# Mutating a minibinder against endoribonuclease YoeB

YoeB is a bacterial endoribonuclease, the toxin of a toxin–antitoxin pair. The site addressed here lay mainly on two of its helices and a neighboring strand, where hydrophobic side chains sat among many charged ones, mostly lysines and arginines.

Target sequence: MGFRLVFSKQALKDARKLEQASLDRKAKKLLKILSENPFQNPPPYETLVGDLTGKYSRRINIHHRLVYKVLEEESTVIVFRMWTHYE

Starting binder, a helical protein of 72 residues: SERSREAADRLFYRALIALSRIEDEALDAELTQKVAPLVSTEDGAELRREVRRLMNAYPAFRAAMEEVYREQ

Backbone model:
């Protein structure tokens, strides 16, 4: 039951912004959950729609989200963003 | 302790930030495959040893890590 994490270049750039906002520990806790079981609930996650269909998000806080996709057959989670998404 | 866990979490996260500074895409992909599994390392002393081992093995990763810490 382990998933390999892959990070987009934008997600790696987002990581710096989150540290500057003192959200790095919260983001790390969610990344650990993704590596163990990306469908773990609780904490809850959202299934995204529209242009983001096929992706999921988890709240880092009320203003910041971790956006990712799960490739179950490859046991891989692709992290796309770790930044502001409040809509 | 709680402070030891906080330091370990910060170390892992800074390793991720260091990866953002590696411009060689093949090297970045290789390092990401070695750093990302450390998200599951709960013991801070073990995490420090693993990060140090990667810094010793990959000069570009060591340089990136030093850069991240200098920007504190």
């Amino acid at each position: 039951m382990g998933f390999r994490l892959v990070f987009s270049k934008q997600a790696l750039k987002d990581a710096r912004k989150l540290e500057q906002a003192s959200l790095d520990r919260k983001a790390k806790k969610l990344l650990k959950i993704l590596s163990e079981n990306p469908f773990q609930n609780p904490p809850p996650y959202e299934t995204l729609v529209g242009d983001l269909t096929g992706k999921y998000s988890r709240r880092i806080n009320i203003h910041h989200r971790l956006v990712y996709k799960v490739l179950e057959e490859e046991s891989t989670v692709i992290v796309f963003r770790m930044w502001t998404h409040y809509e | 302790s709680e402070r030891s866990r906080e330091a370990a979490d910060r170390l892992f996260y800074r390793a991720l930030i260091a990866l953002s500074r590696i411009e060689d895409e093949a090297l970045d992909a290789e390092l990401t495959q070695k750093v990302a599994p450390l998200v599951s390392t709960e013991d801070g002393a073990e995490l420090r040893r693993e990060v140090r081992r990667l810094m010793n093995a990959y000069p570009a990763f060591r340089a990136a890590m030093e850069e991240v810490y200098r920007e504190q």

The binder's first helix ran across target Leu12, Ala15, Glu19, Arg25 and Lys28, while its second reached Leu5, Leu31 and Lys32. Each round made one mutation in the running best, the top-ranked design so far, and compared the two. All structures and outcomes were computed rather than measured, so experiments might disagree.

## Round 1: Arg5 to Tyr

The modeled complex suggested that changing Arg5 to Tyr loosened binding. In the binder's first helix, Arg5 had only grazed target Arg25, and the tyrosine found no steady partner. Binder Glu2 and Glu6 both lost their salt bridges to Arg25, which may have outweighed new contacts made by binder Tyr13 and Leu16. The starting design remained the running best.

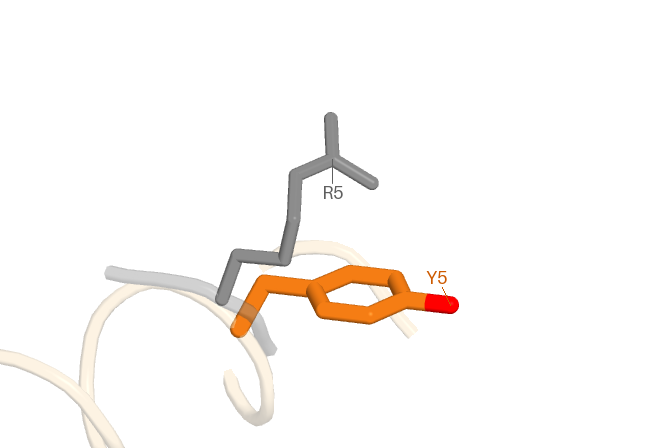
Arg5 to Tyr, with the old side chain gray and the new one orange; target residues, blue in close-ups, are too distant to appear here. Only one of the repeated predictions is pictured each time, with dashes for its possible hydrogen bonds; the text goes by what most predictions agree on, which may be fewer bonds.

## Round 2: Leu19 to Phe

Leu19 to Phe was a large predicted loss for binding. The leucine, in the first helix, had rested against target Leu12. The mutant could not be placed reliably on the target, so its contacts were unknown, although the aromatic ring may have been too bulky for this spot. Leucine stayed.

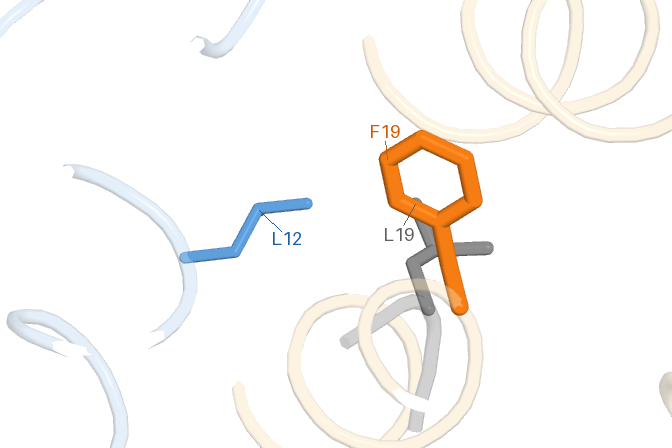
Leu19 to Phe, with target Leu12.

## Round 3: Tyr13 to Ile

When Tyr13 was changed to Ile, the computed verdict was a large improvement. This first-helix tyrosine had touched target Ala15, Glu19, Asp24 and Ala27 and hydrogen-bonded to the backbone of Ala15. Isoleucine kept only the packing against Ala15 and Asp24. Among other shifts, binder Arg10 gained a salt bridge to Asp24 and binder Gln33 reached target Arg4. A compact hydrophobic side chain probably let the helix settle more comfortably. This variant became the running best.

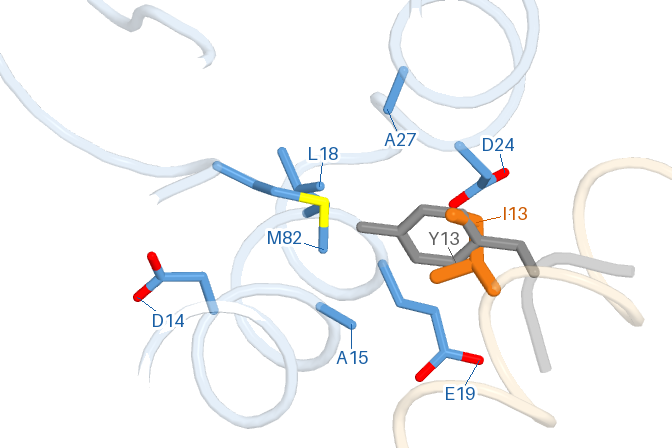
Tyr13 to Ile, with target residues including Ala15, Glu19, Asp24 and Ala27.

## Round 4: Arg10 to Asn

With Arg10 changed to Asn, the complex was expected to form about as readily. The arginine's salt bridges from the first helix to target Glu19 and Asp24 gave way to hydrogen bonds with the same pair. A neutral polar partner apparently sufficed, but the mutation was not kept.

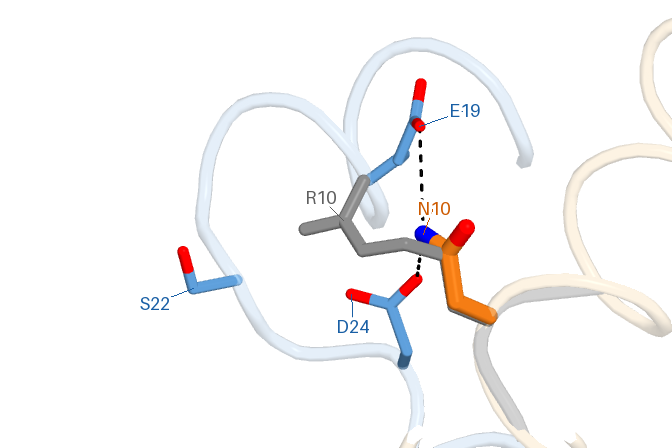
Arg10 to Asn, with target Glu19, Ser22 and Asp24.

## Round 5: Gln33 to Arg

Following Gln33 to Arg, the target was predicted to be bound about as well as by the running best. The glutamine, in the second helix, had leaned on target Arg4, whereas the arginine made no lasting contact. That packing seemed to matter little, and glutamine stayed.

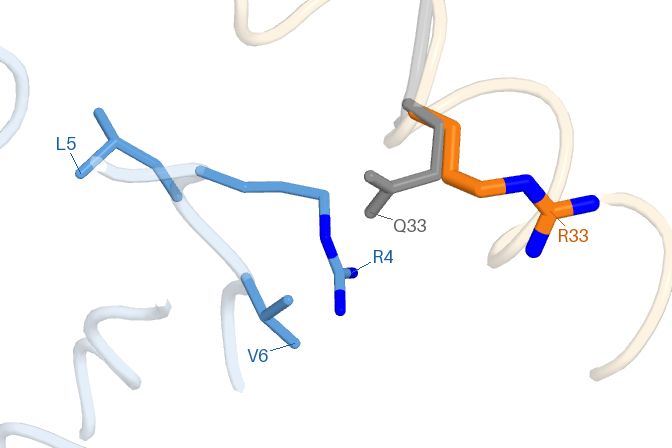
Gln33 to Arg, with target Arg4, Leu5 and Val6.

## Round 6: Ser20 to Val

Ser20 to Val made predicted binding much weaker. Both side chains, late in the first helix, lay against target Leu12 and Lys13. The valine gained a backbone hydrogen bond to target Lys9 while binder Ile22 lost one, an exchange that hardly explained so large a drop. Valine's branching close to the backbone may have fitted poorly. Serine was retained.

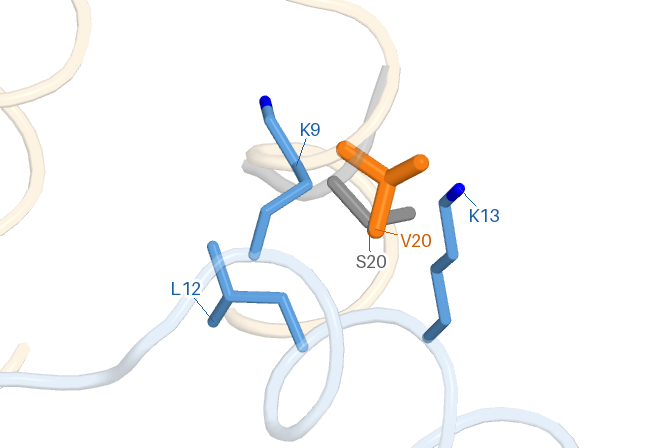
Ser20 to Val, with target Lys9, Leu12 and Lys13.

## Round 7: Thr32 to Phe

Modeling suggested that Thr32 to Phe greatly loosened binding. The threonine, in the second helix, had just brushed target Leu5 and Phe7, and no trustworthy arrangement emerged for the mutant. Although those neighbors were hydrophobic, there may have been no room for a ring between the two proteins. The mutation was dropped.

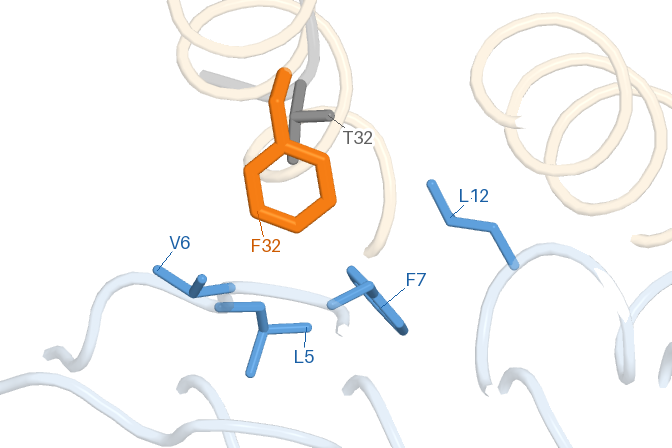
Thr32 to Phe, with target Leu5, Val6, Phe7 and Leu12.

## Round 8: Gln72 to Leu

Gln72 to Leu was essentially a non-event for predicted binding. Either side chain at the binder's C terminus only skimmed target Glu19, and the loss of binder Arg10's salt bridge to target Asp24 carried no evident cost. The running best was unchanged.

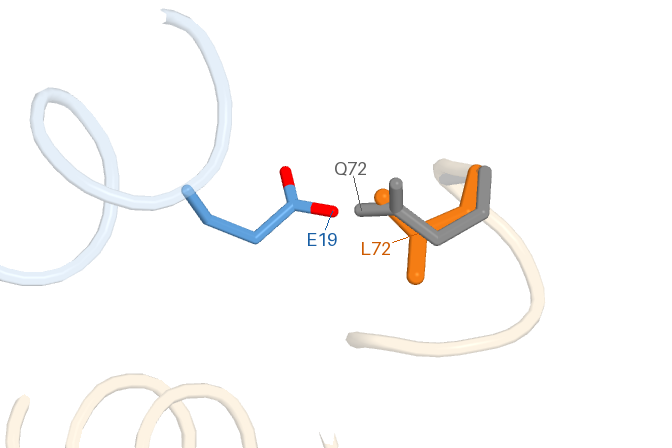
Gln72 to Leu, with target Glu19.

## Round 9: Asp28 to Arg

Once binder Asp28 was changed to Arg, the predicted verdict was improvement. The aspartate, in the second helix, had formed a salt bridge with target Lys9. Arginine instead lay against Lys9 and Leu12, despite bringing two positive charges together. Lys9 gained a salt bridge with binder Glu23 and lost its backbone hydrogen bond with binder Ile22. The benefit could have come from the added contacts or from removing the aspartate. Arginine was carried forward.

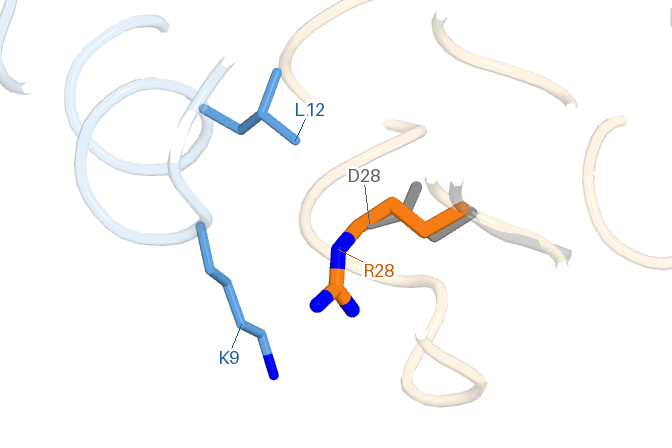
Asp28 to Arg, with target Lys9 and Leu12.

## Round 10: Ile13 to Arg

With Ile13 changed to Arg, the complex was expected to form less readily. Arginine kept the contacts with target Ala15 and Asp24, reached Leu18 and Glu19, hydrogen-bonded to the Leu18 backbone and formed a salt bridge with Asp24. However, binder Arg14 lost its salt bridge to Glu19, and binder Ile17 its packing there. Like tyrosine, a long side chain seemed to make its own contacts at its neighbors' expense. Isoleucine stayed.

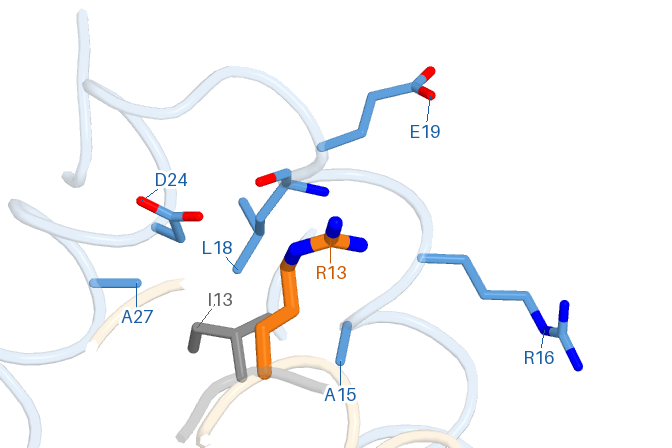
Ile13 to Arg, with target residues including Ala15, Leu18, Glu19 and Asp24.

## Round 11: Asp9 to Ser

Following Asp9 to Ser, the target was predicted to be bound better than by the running best. The serine, in the first helix, still sat against target Asp24, Arg25 and Lys28 but gave up the aspartate's salt bridges to the last two. Binder Glu42, in a loop, took over both, and binder Val39 regained a backbone hydrogen bond to Lys28. A small neutral residue may have freed these partners while easing repulsion from Asp24. This variant became the running best.

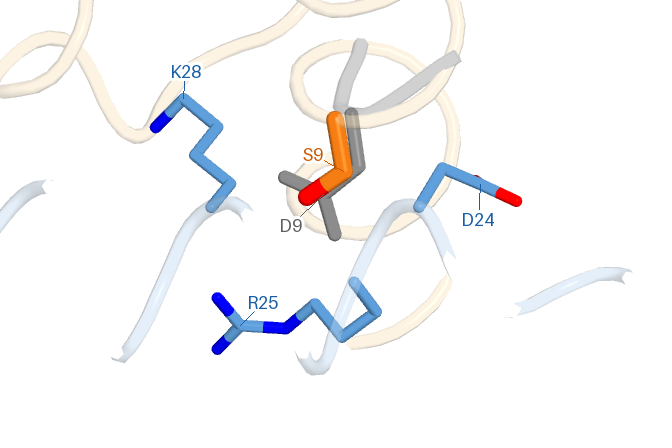
Asp9 to Ser, with target Asp24, Arg25 and Lys28.

## Round 12: Arg28 to Val

Arg28 to Val made computed binding little different. Valine scarcely reached target Leu12 and lost the arginine's contact with Lys9, and binder Glu23's salt bridge disappeared too. The gain in round 9 therefore probably owed more to removing aspartate than to adding arginine. Arginine was nevertheless retained.

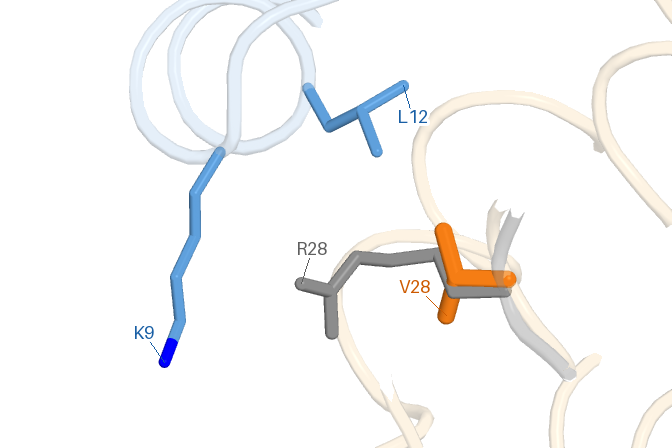
Arg28 to Val, with target Lys9 and Leu12.

## Round 13: Ser9 to Ala

The modeled complex suggested that Ser9 to Ala left binding much the same. Alanine fitted against target Asp24, Arg25 and Lys28 as serine had, and binder Ala36 picked up a contact with target Leu5. The hydroxyl appeared dispensable, though serine stayed.

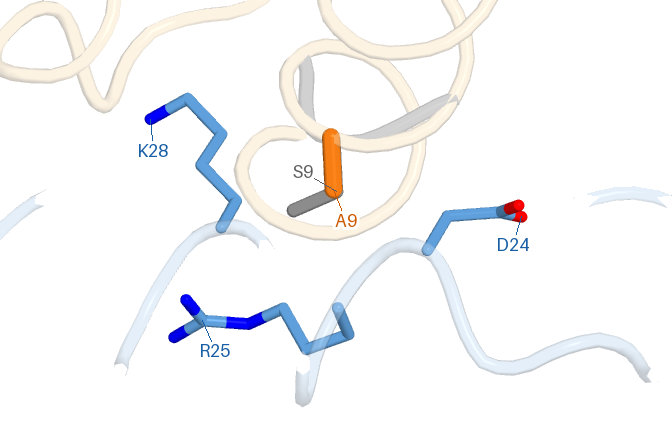
Ser9 to Ala, with target Asp24, Arg25 and Lys28.

## Round 14: Ser40 to Lys

Ser40 to Lys was neither a clear gain nor a clear loss for predicted binding. At the end of the second helix, both residues made only glancing contact with target Lys32 and Ser35, so the added charge could presumably escape into solvent. It was not kept.

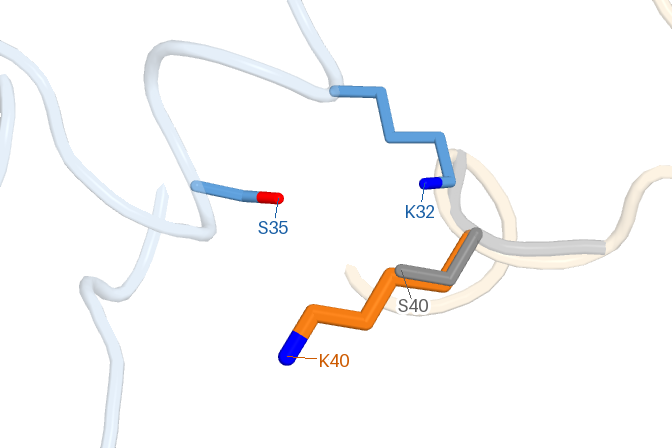
Ser40 to Lys, with target Lys32 and Ser35.

## Round 15: Ser20 to Asn

When Ser20 was changed to Asn, the computed verdict was little change. Asparagine preserved the contacts with target Leu12 and Lys13 and added packing and a hydrogen bond with Lys9, which lost its salt bridge to binder Glu23. Size alone thus seemed unlikely to explain valine's result, leaving shape or polarity as likelier causes. Serine remained.

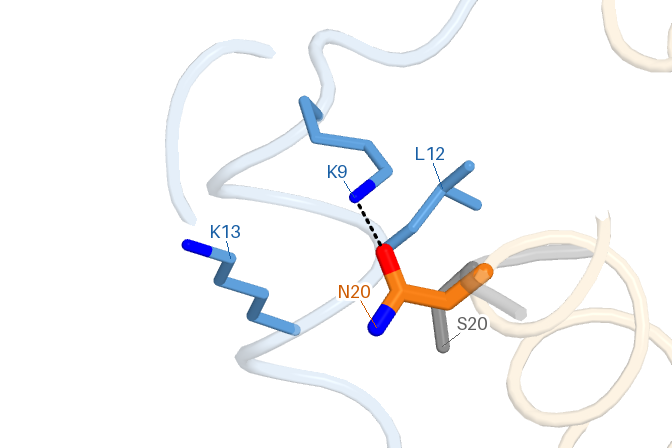
Ser20 to Asn, with target Lys9, Leu12 and Lys13.

## Round 16: Glu2 to Trp

With Glu2 changed to Trp, the complex was expected to form about as readily. The glutamate, at the start of the first helix, had paired with target Arg25, while tryptophan found no stable contact. Binder Glu42 also lost its salt bridges to target Arg25 and Lys28, suggesting that they were not the main source of the gain in round 11. Glutamate stayed.

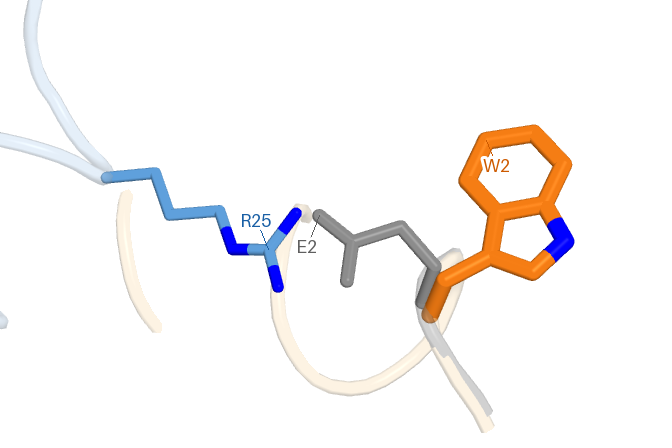
Glu2 to Trp, with target Arg25.

## Round 17: Glu23 to Gln

Following Glu23 to Gln, the target was predicted to be held about as well as before. This loop residue's salt bridge to target Lys9 dwindled to a faint contact. Binder Gln33 gained a hydrogen bond to target Arg4 and binder Ala36 met target Leu5, possibly compensating. The mutation was set aside.

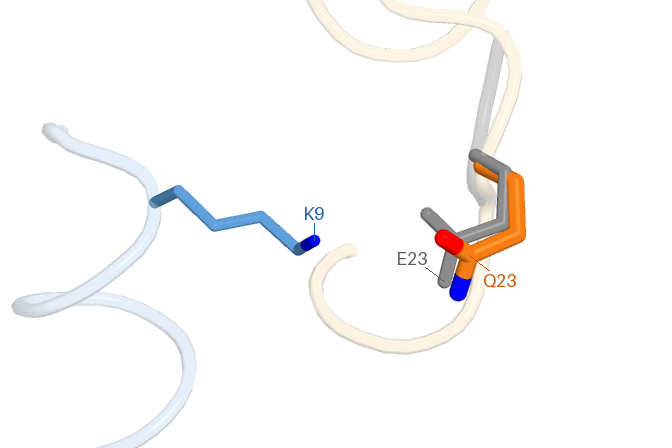
Glu23 to Gln, with target Lys9.

## Round 18: Ser9 to Phe

Ser9 to Phe made modeled binding far weaker. The ring touched the same target residues, Asp24, Arg25 and Lys28, but Arg25 lost its contacts with binder Arg5 and Glu42, while binder Arg10 regained its salt bridge to Asp24. Since alanine had been tolerated, crowding was a likelier cause than loss of the hydroxyl. Serine was kept.

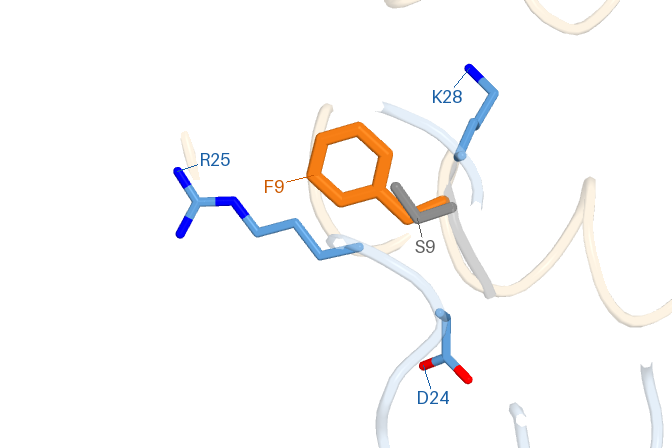
Ser9 to Phe, with target Asp24, Arg25 and Lys28.

## Round 19: Arg21 to Asp

The modeled complex suggested that Arg21 to Asp did not appreciably change binding. At the end of the first helix, it replaced a positive charge near target Arg16 with a salt bridge to that residue. Water may have screened both the repulsion and the attraction. The running best stood.

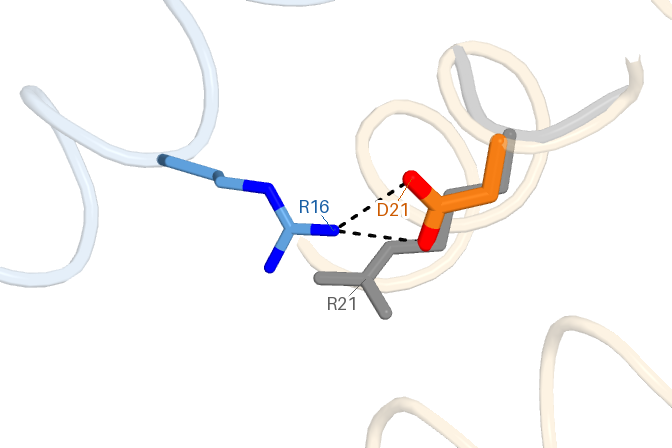
Arg21 to Asp, with target Arg16.

## The final design: Asp9 to Ser, Tyr13 to Ile and Asp28 to Arg

The best design overall, reached in round 11, carried these three mutations. Its interface was modeled with confidence, and it was predicted to bind far better than the start.

Final sequence: SERSREAASRLFIRALIALSRIEDEALRAELTQKVAPLVSTEDGAELRREVRRLMNAYPAFRAAMEEVYREQ

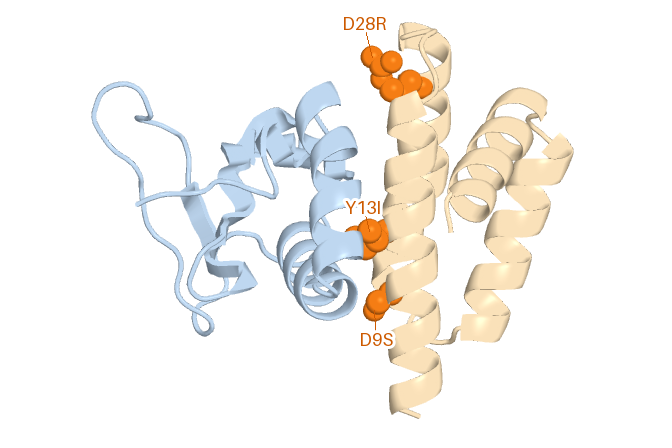
The whole final complex, with the target pale blue, the binder pale orange and the side chains that differ from the start as orange spheres.

## What YoeB wanted from a binder

The binder's first helix carried most of the modeled interface. Its Ile13, Leu16, Ile17 and Leu19 covered the target surface around Phe7, Leu12 and Ala15, and its Phe12 lay against target Lys28. From the second helix, Val39 rested on target Leu31 and Lys32.

The predictions favored a compact hydrophobic residue at binder position 13, with isoleucine ahead of tyrosine and arginine. They favored small, neutral serine or alanine at position 9, polar serine or asparagine over valine at position 20, and arginine or valine over aspartate at position 28.

Salt bridges were a poor guide: several came and went with little effect, and replacing two aspartates improved predicted binding even though both had paired with basic target residues. Above all, the predictions favored avoiding bulk close to the target surface, where phenylalanine fared far worse at binder positions 9, 19 and 32.